# A nanobody against a PBS lyase HEAT repeat protein

The target is a PBS lyase HEAT domain protein repeat-containing protein from Methanomicrobiales.

Target sequence: MATLDDIDTLRDDRDIDGLIRALDDTDEHVRAQAALSLGTIADPKAREPLDRMRNEDPSPSAREAAGTAYKWLVGRLQEVEVSRRPGTPPNR

Starting nanobody, numbered sequentially: QLQLQESGPGLVKPSETLSLTCTVSGGRSLSLLDRWSWIRQPPGKGLEWIGHIFVAGVAFYNPSLKNRVTISVDTSKNQFSLKLSSVTAADTAVYYCARGADSGSDFGSRGQGTLVTVSS

This is the structural model for those sequences.
């Protein structure tokens, strides 16, 4: 069982796999912190785990955290894809 | 440095809604990952965690209070708020706002507290 300090360390180290593992912690507060941390990093590896968590986590607040993180991540990824496509205007 | 100031009515009638605001000052800008808590201490009892909210808007609540409590944040004012509905005399307590109260860091960064009395 991780602490919130452990999650902050994983985030600062950009340890994506460690943060994804923390999405399975028994403590809903740890899961929520891990989800939000993944959302701020926005690494594509977290997309599917966050999508699963926002739909399936037993905690309503953890599902909300995962939903917020998922929205941040998908929005960031879409901005990158739009910037790489010829002729597509940048999103405002 | 970091300053937390509770404000709100000190007397609330039974069945009404207790409403408090915490103003945060003296620190750097609120981070999306900062956690802000409400706690209370009923007379003669220990501290009771009410809930906390991330600046991102995600809140967690004490299960015993969950159906009656709402915590919200207003980043433009550096404030976060507590609403506790349908109060009874059992909700009489000193209410504190705090930073990071559930991480094992104690309640070291908390306000002075404000007494709220629920009385007819």
């Amino acid at each position: 069982m991780a602490t919130l300090d452990d999650i902050d360390t994983l985030r600062d180290d950009r340890d994506i796999d460690g943060l994804i593992r923390a999405l399975d912690d028994t403590d809903e507060h740890v899961r929520a912190q891990a989800a939000l941390s993944l959302g701020t990093i926005a690494d594509p590896k977290a997309r599917e785990p966050l999508d699963r968590m926002r739909n399936e986590d037993p905690s309503p607040s953890a599902r909300e955290a995962a939903g917020t993180a998922y929205k941040w991540l998908v929005g960031r990824l879409q901005e990158v894809e739009v910037s790489r496509r010829p002729g597509t205007p940048p999103n405002r | 440095q970091l300053q937390l100031q509770e404000s709100g009515p000190g007397l609330v009638k039974p069945s009404e809604t207790l409403s408090l605001t915490c103003t945060v000052s003296g620190g750097r800008s609120l981070s999306l990952l900062d956690r802000w808590s409400w706690i209370r201490q009923p007379p003669g009892k220990g501290l009771e965690w009410i809930g906390h909210i991330f600046v991102a808007g995600v809140a967690f609540y004490n299960p015993s209070l969950k159906n009656r409590v709402t915590i919200s944040v207003d980043t433009s004012k550096n404030q976060f708020s507590l609403k506790l509905s349908s109060v009874t005399a059992a909700d009489t307590a000193v209410y504190y706002c705090a930073r990071g109260a559930d991480s094992g860091s104690d309640f070291g960064s908390r306000g002075q507290g404000t007494l709220v009395t629920v009385s007819s």

All structures and binding outcomes here are computed predictions, not measurements.

## CDR1 and CDR2 against the target helices

Trial 1. Relative to the starting design, p.Leu33Ile with p.Phe60Ile gives a far poorer predicted binder. Binder Leu33 originally rests against target Arg11, Leu36 and Thr40, and binder Phe60 against target Glu28, His29, Ala32 and Ser61. Isoleucine branches near the backbone and may fit either site badly, but the variant cannot be placed reliably.

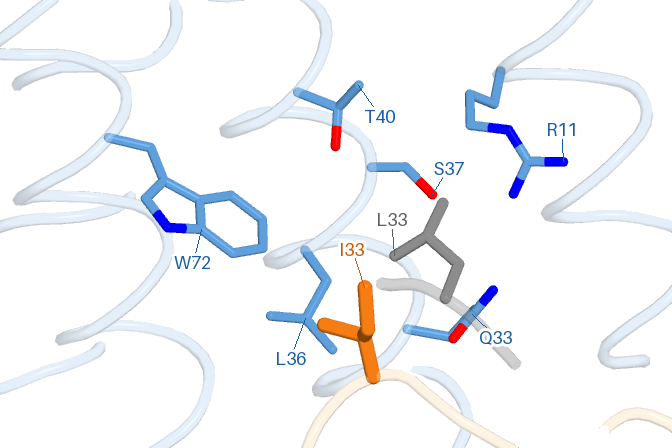
The p.Leu33Ile swap, old side chain gray and new orange, with target residues including Arg11, Leu36 and Thr40 in blue. In every panel, a dashed line is a polar contact in that particular model; the discussion ignores those that don't recur across predictions.

Trial 2. The variant with p.Leu32Phe and p.Val58His is predicted to bind much worse. Binder Leu32 normally meets target Trp72, and binder Val58 meets target Glu64 and Ala65. Either new ring might crowd its site, though no dependable binding mode emerges to show this.

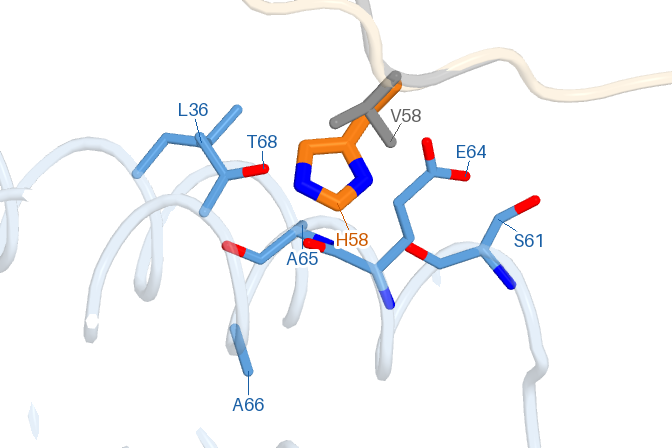
The p.Val58His swap, overlaid on the earlier pose near target Glu64 and Ala65.

Trial 3. Should the binder carry p.Phe60Tyr, its predicted affinity falls sharply. The swap adds only a hydroxyl, yet the binder's placement becomes uncertain. The target patch around His29 and Ala32 may have little room for a polar tip on the ring.

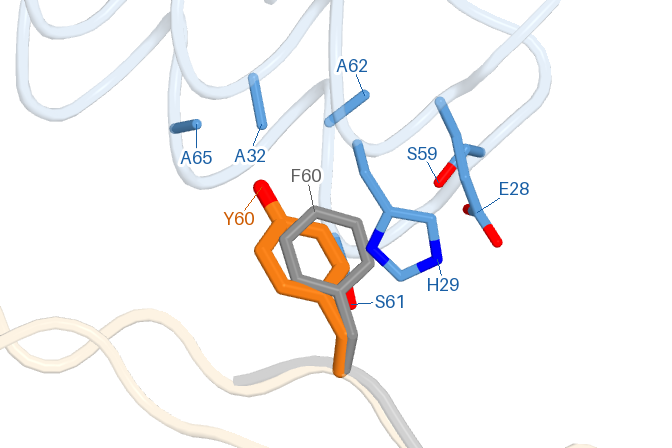
The p.Phe60Tyr swap, overlaid on the earlier pose near target Glu28, His29 and Ala32.

Trial 4. In a word, the prediction for p.Val58Leu with p.Asp102Arg is worse. The first swap reshapes the side chain facing target Glu64 and Ala65, and the second reverses a CDR3 charge that only grazes target Leu4. The modelled complex is too uncertain to explain the loss, and the starting design remains the working design.

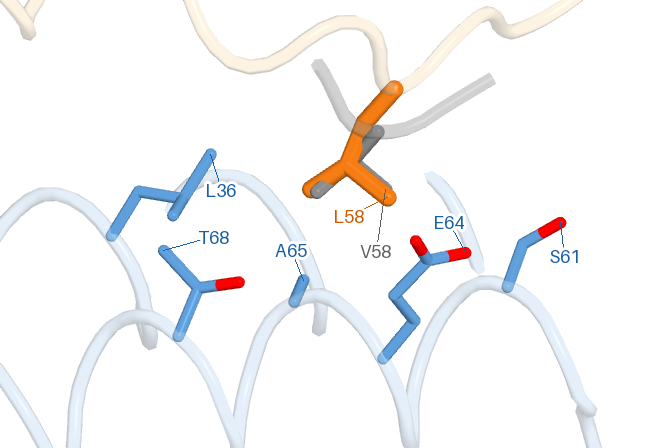
The p.Val58Leu swap beside target Glu64 and Ala65.

Trial 5. Comment on p.Leu32Pro with p.Phe54Tyr: seems to help predicted binding. Binder Pro32 keeps leucine's contact with target Trp72. Binder Tyr54 still lies against target Leu36 and adds a hydrogen bond to target Gln33, whose amide is a natural partner for a hydroxyl. That bond may help, as may proline's stiffening of CDR1. Both swaps enter the working design.

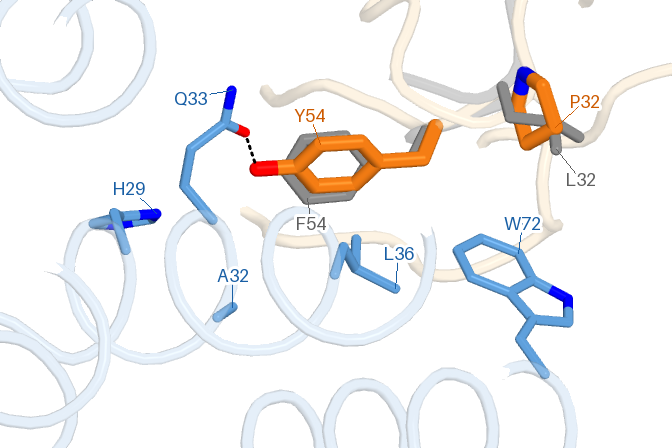
The p.Phe54Tyr and p.Leu32Pro swaps with target Gln33, Leu36 and Trp72.

Trial 6. Were the binder to take on p.Val58Ile and p.Asp102Ser, the expected result would be improved binding. Binder Ile58 retains valine's contacts with target Glu64 and Ala65 and, one carbon larger, also reaches target Ser61. Binder position 102 sheds its charge and still just brushes target Leu4. Either swap could be responsible, and both are carried forward.

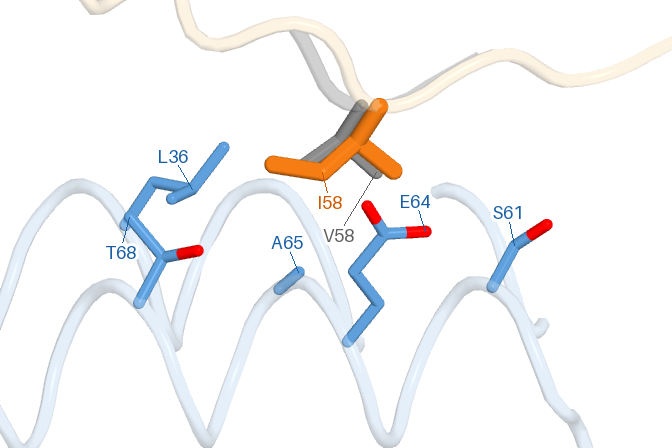
The p.Val58Ile swap beside target Ser61, Glu64 and Ala65.

Trial 7. Relative to the working design, p.Ile58Leu makes a poorer predicted binder. Leucine keeps target Glu64 and Ala65 but loses target Ser61. Binder Ala59 also loses its backbone hydrogen bond to that serine, and binder Ala56 leaves target Trp72. A new salt bridge from binder Arg35 to target Asp8 does not compensate. The two isomers differ in branching, so shape probably matters here.

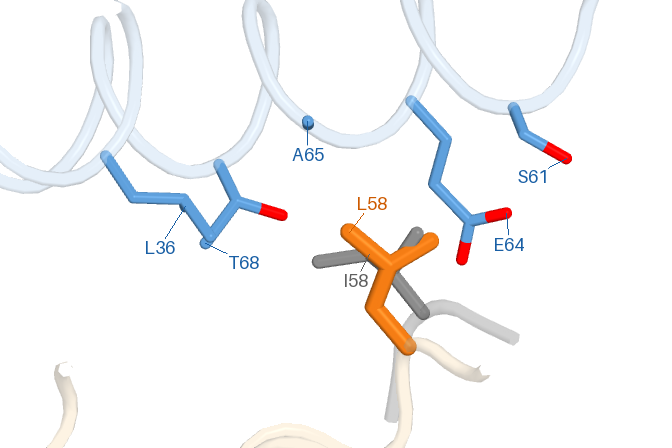
The p.Ile58Leu swap beside target Ser61, Glu64 and Ala65.

Trial 8. The variant with p.Ile58Arg and p.Phe60Asn is modelled as binding far worse. Two hydrophobic side chains that meet target Ser61 and its surroundings become charged or polar, which probably makes them costlier to bury. No trustworthy pose results.

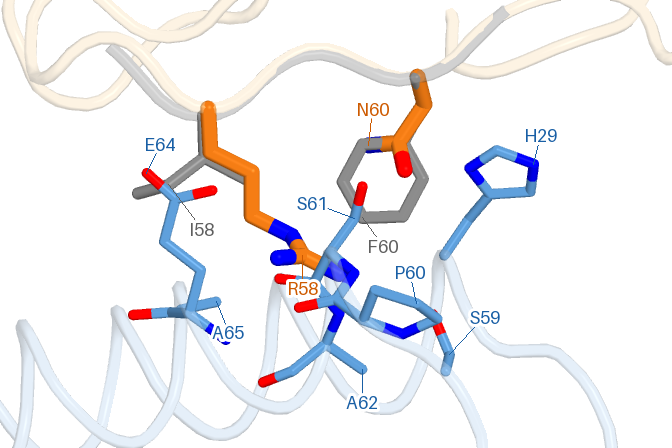
The p.Ile58Arg and p.Phe60Asn swaps, overlaid on the earlier pose near target His29, Ser61 and Glu64.

## Loop positions outside the contact surface

Trial 9. Should the binder carry p.Asp106Ser, its predicted affinity rises. Neither residue at this CDR3 position touches the target consistently. Binder His52 regains a contact with target His29 seen in the starting design, so any benefit seems indirect. The swap is kept.

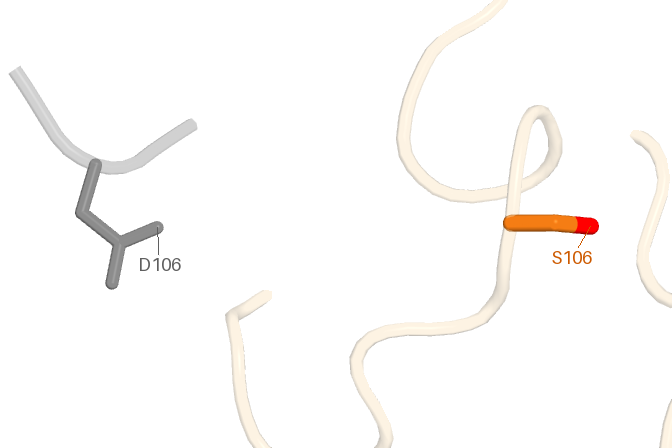
The p.Asp106Ser swap, with the old binder overlaid on the new pose and no target residue close enough to draw.

Trial 10. In a word, the computed verdict on p.Arg28Ser with p.Ser29Ile is better. Neither CDR1 position has a lasting target contact before or after, but nearby binder Leu33 gains a backbone hydrogen bond to target Gln33. The loop may settle differently. Both swaps join the working design.

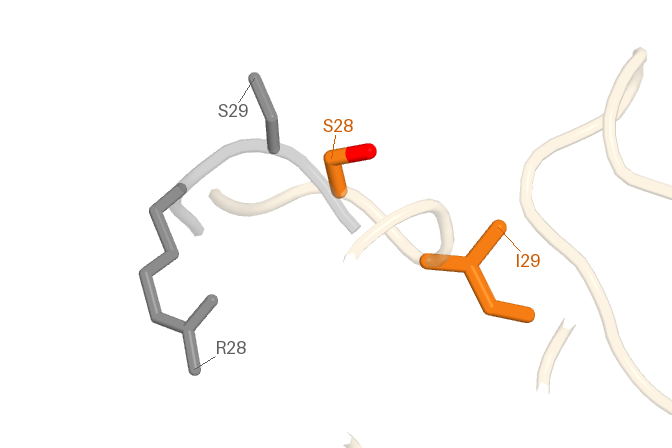
The p.Arg28Ser and p.Ser29Ile swaps, with the old binder overlaid on the new pose and no target residue within drawing range.

## The CDR2 rings and CDR3

Trial 11. Comment on p.Phe60His: seems to hurt predicted binding badly. Histidine stays against target His29 and hydrogen-bonds to target Ser61, but gives up target Glu28 and Ala32. That serine also loses its packing with binder Ile58 and its backbone hydrogen bond with binder Ala59. A smaller, polar ring apparently cannot replace phenylalanine's broad contact.

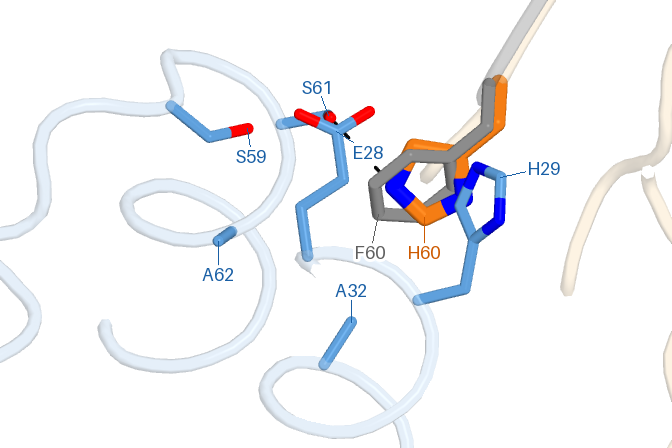
The p.Phe60His swap among target Glu28, His29, Ala32 and Ser61.

Trial 12. Were the binder to take on p.Ser106Asp, predicted binding would be about unchanged. The position still has no stable target contact, although binder Arg35 loses its salt bridge to target Asp8. The contacts do not explain why undoing trial 9 now costs so little. Serine stays.

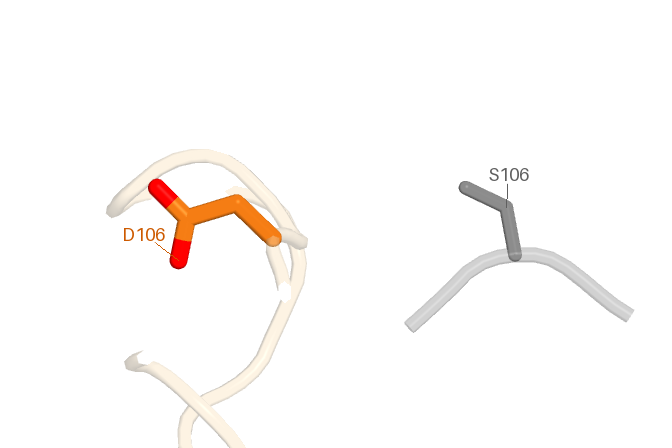
The p.Ser106Asp swap, with the old binder overlaid on the new pose and no target residue near enough to show.

Trial 13. Relative to the working design, p.Tyr54Leu makes a far poorer predicted binder. Leucine still touches target Leu36, but its side chain cannot hydrogen-bond to target Gln33. The pose shifts, and binder His52 parts from target His29. Tyrosine's ring and hydroxyl may together help orient the binder.

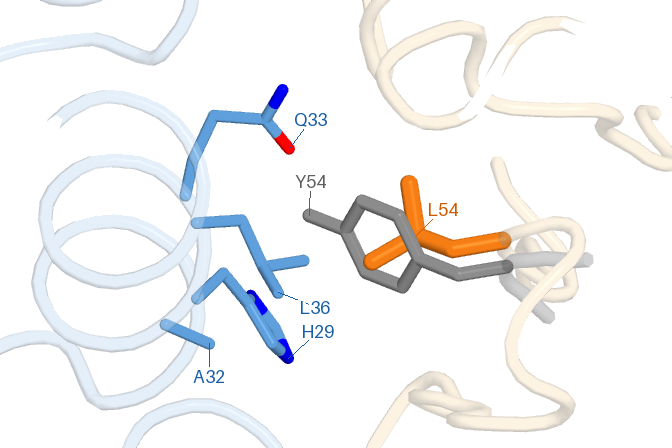
The p.Tyr54Leu swap beside target His29, Gln33 and Leu36.

Trial 14. The variant with p.His52Ala and p.Phe60Gly is expected to bind much worse. Both swaps remove rings that lie against target His29, probably leaving a gap, and glycine may also loosen the backbone. The binder finds no reliable position.

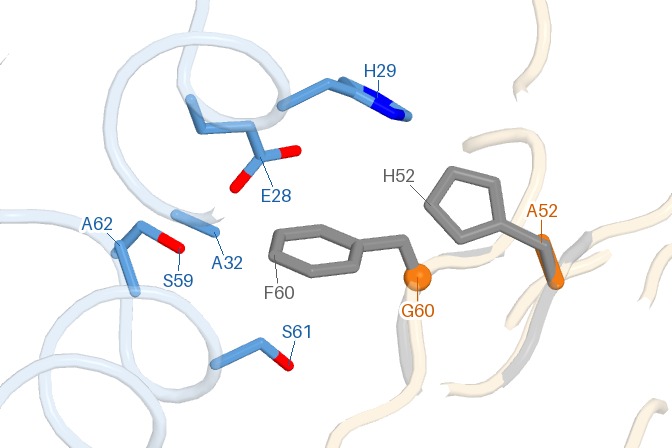
The p.Phe60Gly and p.His52Ala swaps, overlaid on the earlier pose near target Glu28, His29 and Ala32.

Trial 15. Should the binder carry p.Gly57Tyr and p.Phe60Lys, its computed affinity drops steeply. Binder Gly57, which only skims target Glu64, gains a bulky ring, while a flexible, charged chain replaces the ring against target His29 and Ala32. Either could disrupt the fit, and the pose is too uncertain to say which.

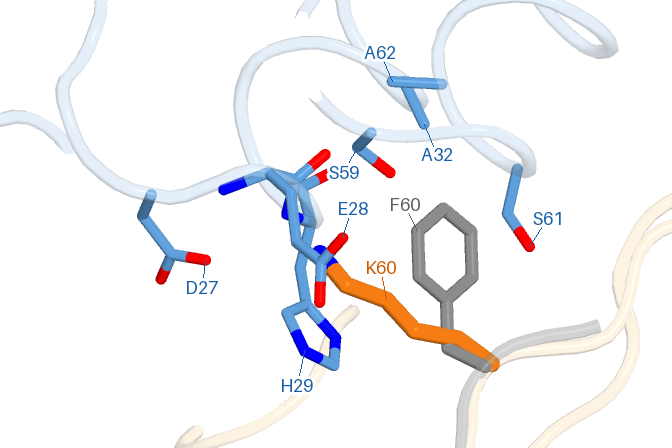
The p.Phe60Lys swap, overlaid on the earlier pose near target Glu28, His29 and Ala32.

Trial 16. In a word, the prediction for p.Phe60Leu with p.Ser102Thr is worse. Leucine meets the same target residues as phenylalanine, binder Thr102 sits more firmly against target Leu4, and binder Ile58 trades target Ser61 for target Thr68. Leucine may imitate the flat ring imperfectly, though its effect cannot be separated from threonine's. Neither swap is kept.

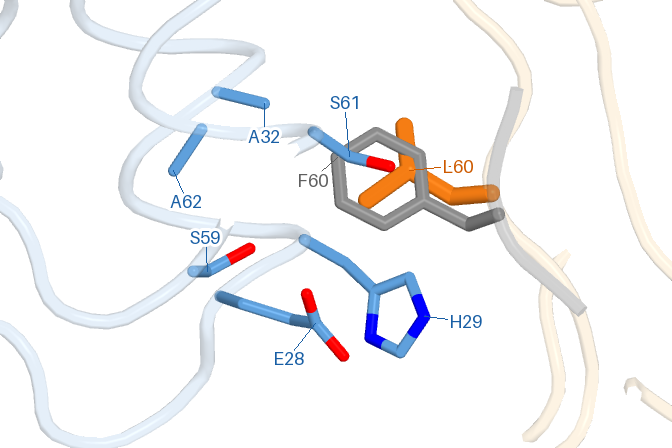
The p.Phe60Leu swap among target Glu28, His29, Ala32 and Ser61.

## The whole interface

The best design is the working design from trial 10, carrying p.Arg28Ser, p.Ser29Ile, p.Leu32Pro, p.Phe54Tyr, p.Val58Ile, p.Asp102Ser and p.Asp106Ser. It is predicted to bind far better than the start, with a confidently modelled interface.

Final sequence: QLQLQESGPGLVKPSETLSLTCTVSGGSILSPLDRWSWIRQPPGKGLEWIGHIYVAGIAFYNPSLKNRVTISVDTSKNQFSLKLSSVTAADTAVYYCARGASSGSSFGSRGQGTLVTVSS

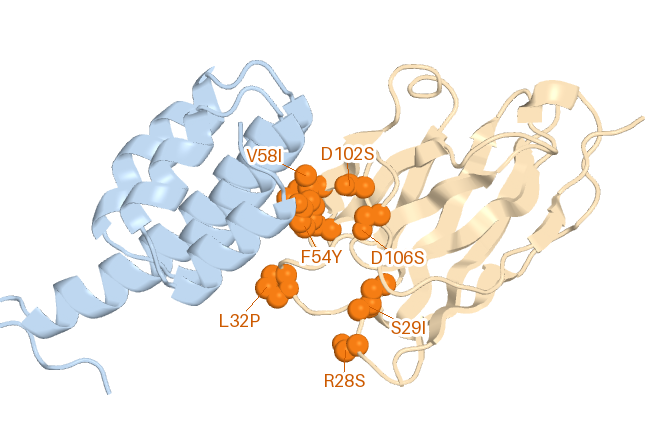
The final complex, target pale blue and binder pale orange, with side chains that differ from the start as orange spheres.

The predictions favor a closely fitted CDR2. Binder Phe60 covers target Glu28, His29, Ala32 and Ser61, with binder Trp49 and His52 also meeting that histidine. Binder Tyr54 combines packing against target Leu36 with a hydrogen bond to target Gln33. At binder position 58, beta-branched isoleucine fits target Leu36, Ser61, Glu64 and Ala65, next to the backbone hydrogen bond between binder Ala59 and target Ser61.

In CDR1, the favored design sets nonpolar Pro32 against target Trp72, and binder Leu33 against target Arg11, Leu36, Ser37 and Thr40. Binder Arg35 reaches target Leu4, Asp8 and Gln33, though its salt bridge does not track with better outcomes. Loop positions away from the target may help indirectly.

The predictions disfavor leucine at binder positions 54 and 58, and tyrosine or histidine at 60. Every paired swap that removes binder Phe60 also fares worse. A new polar contact appears worthwhile here only when the surrounding packing survives.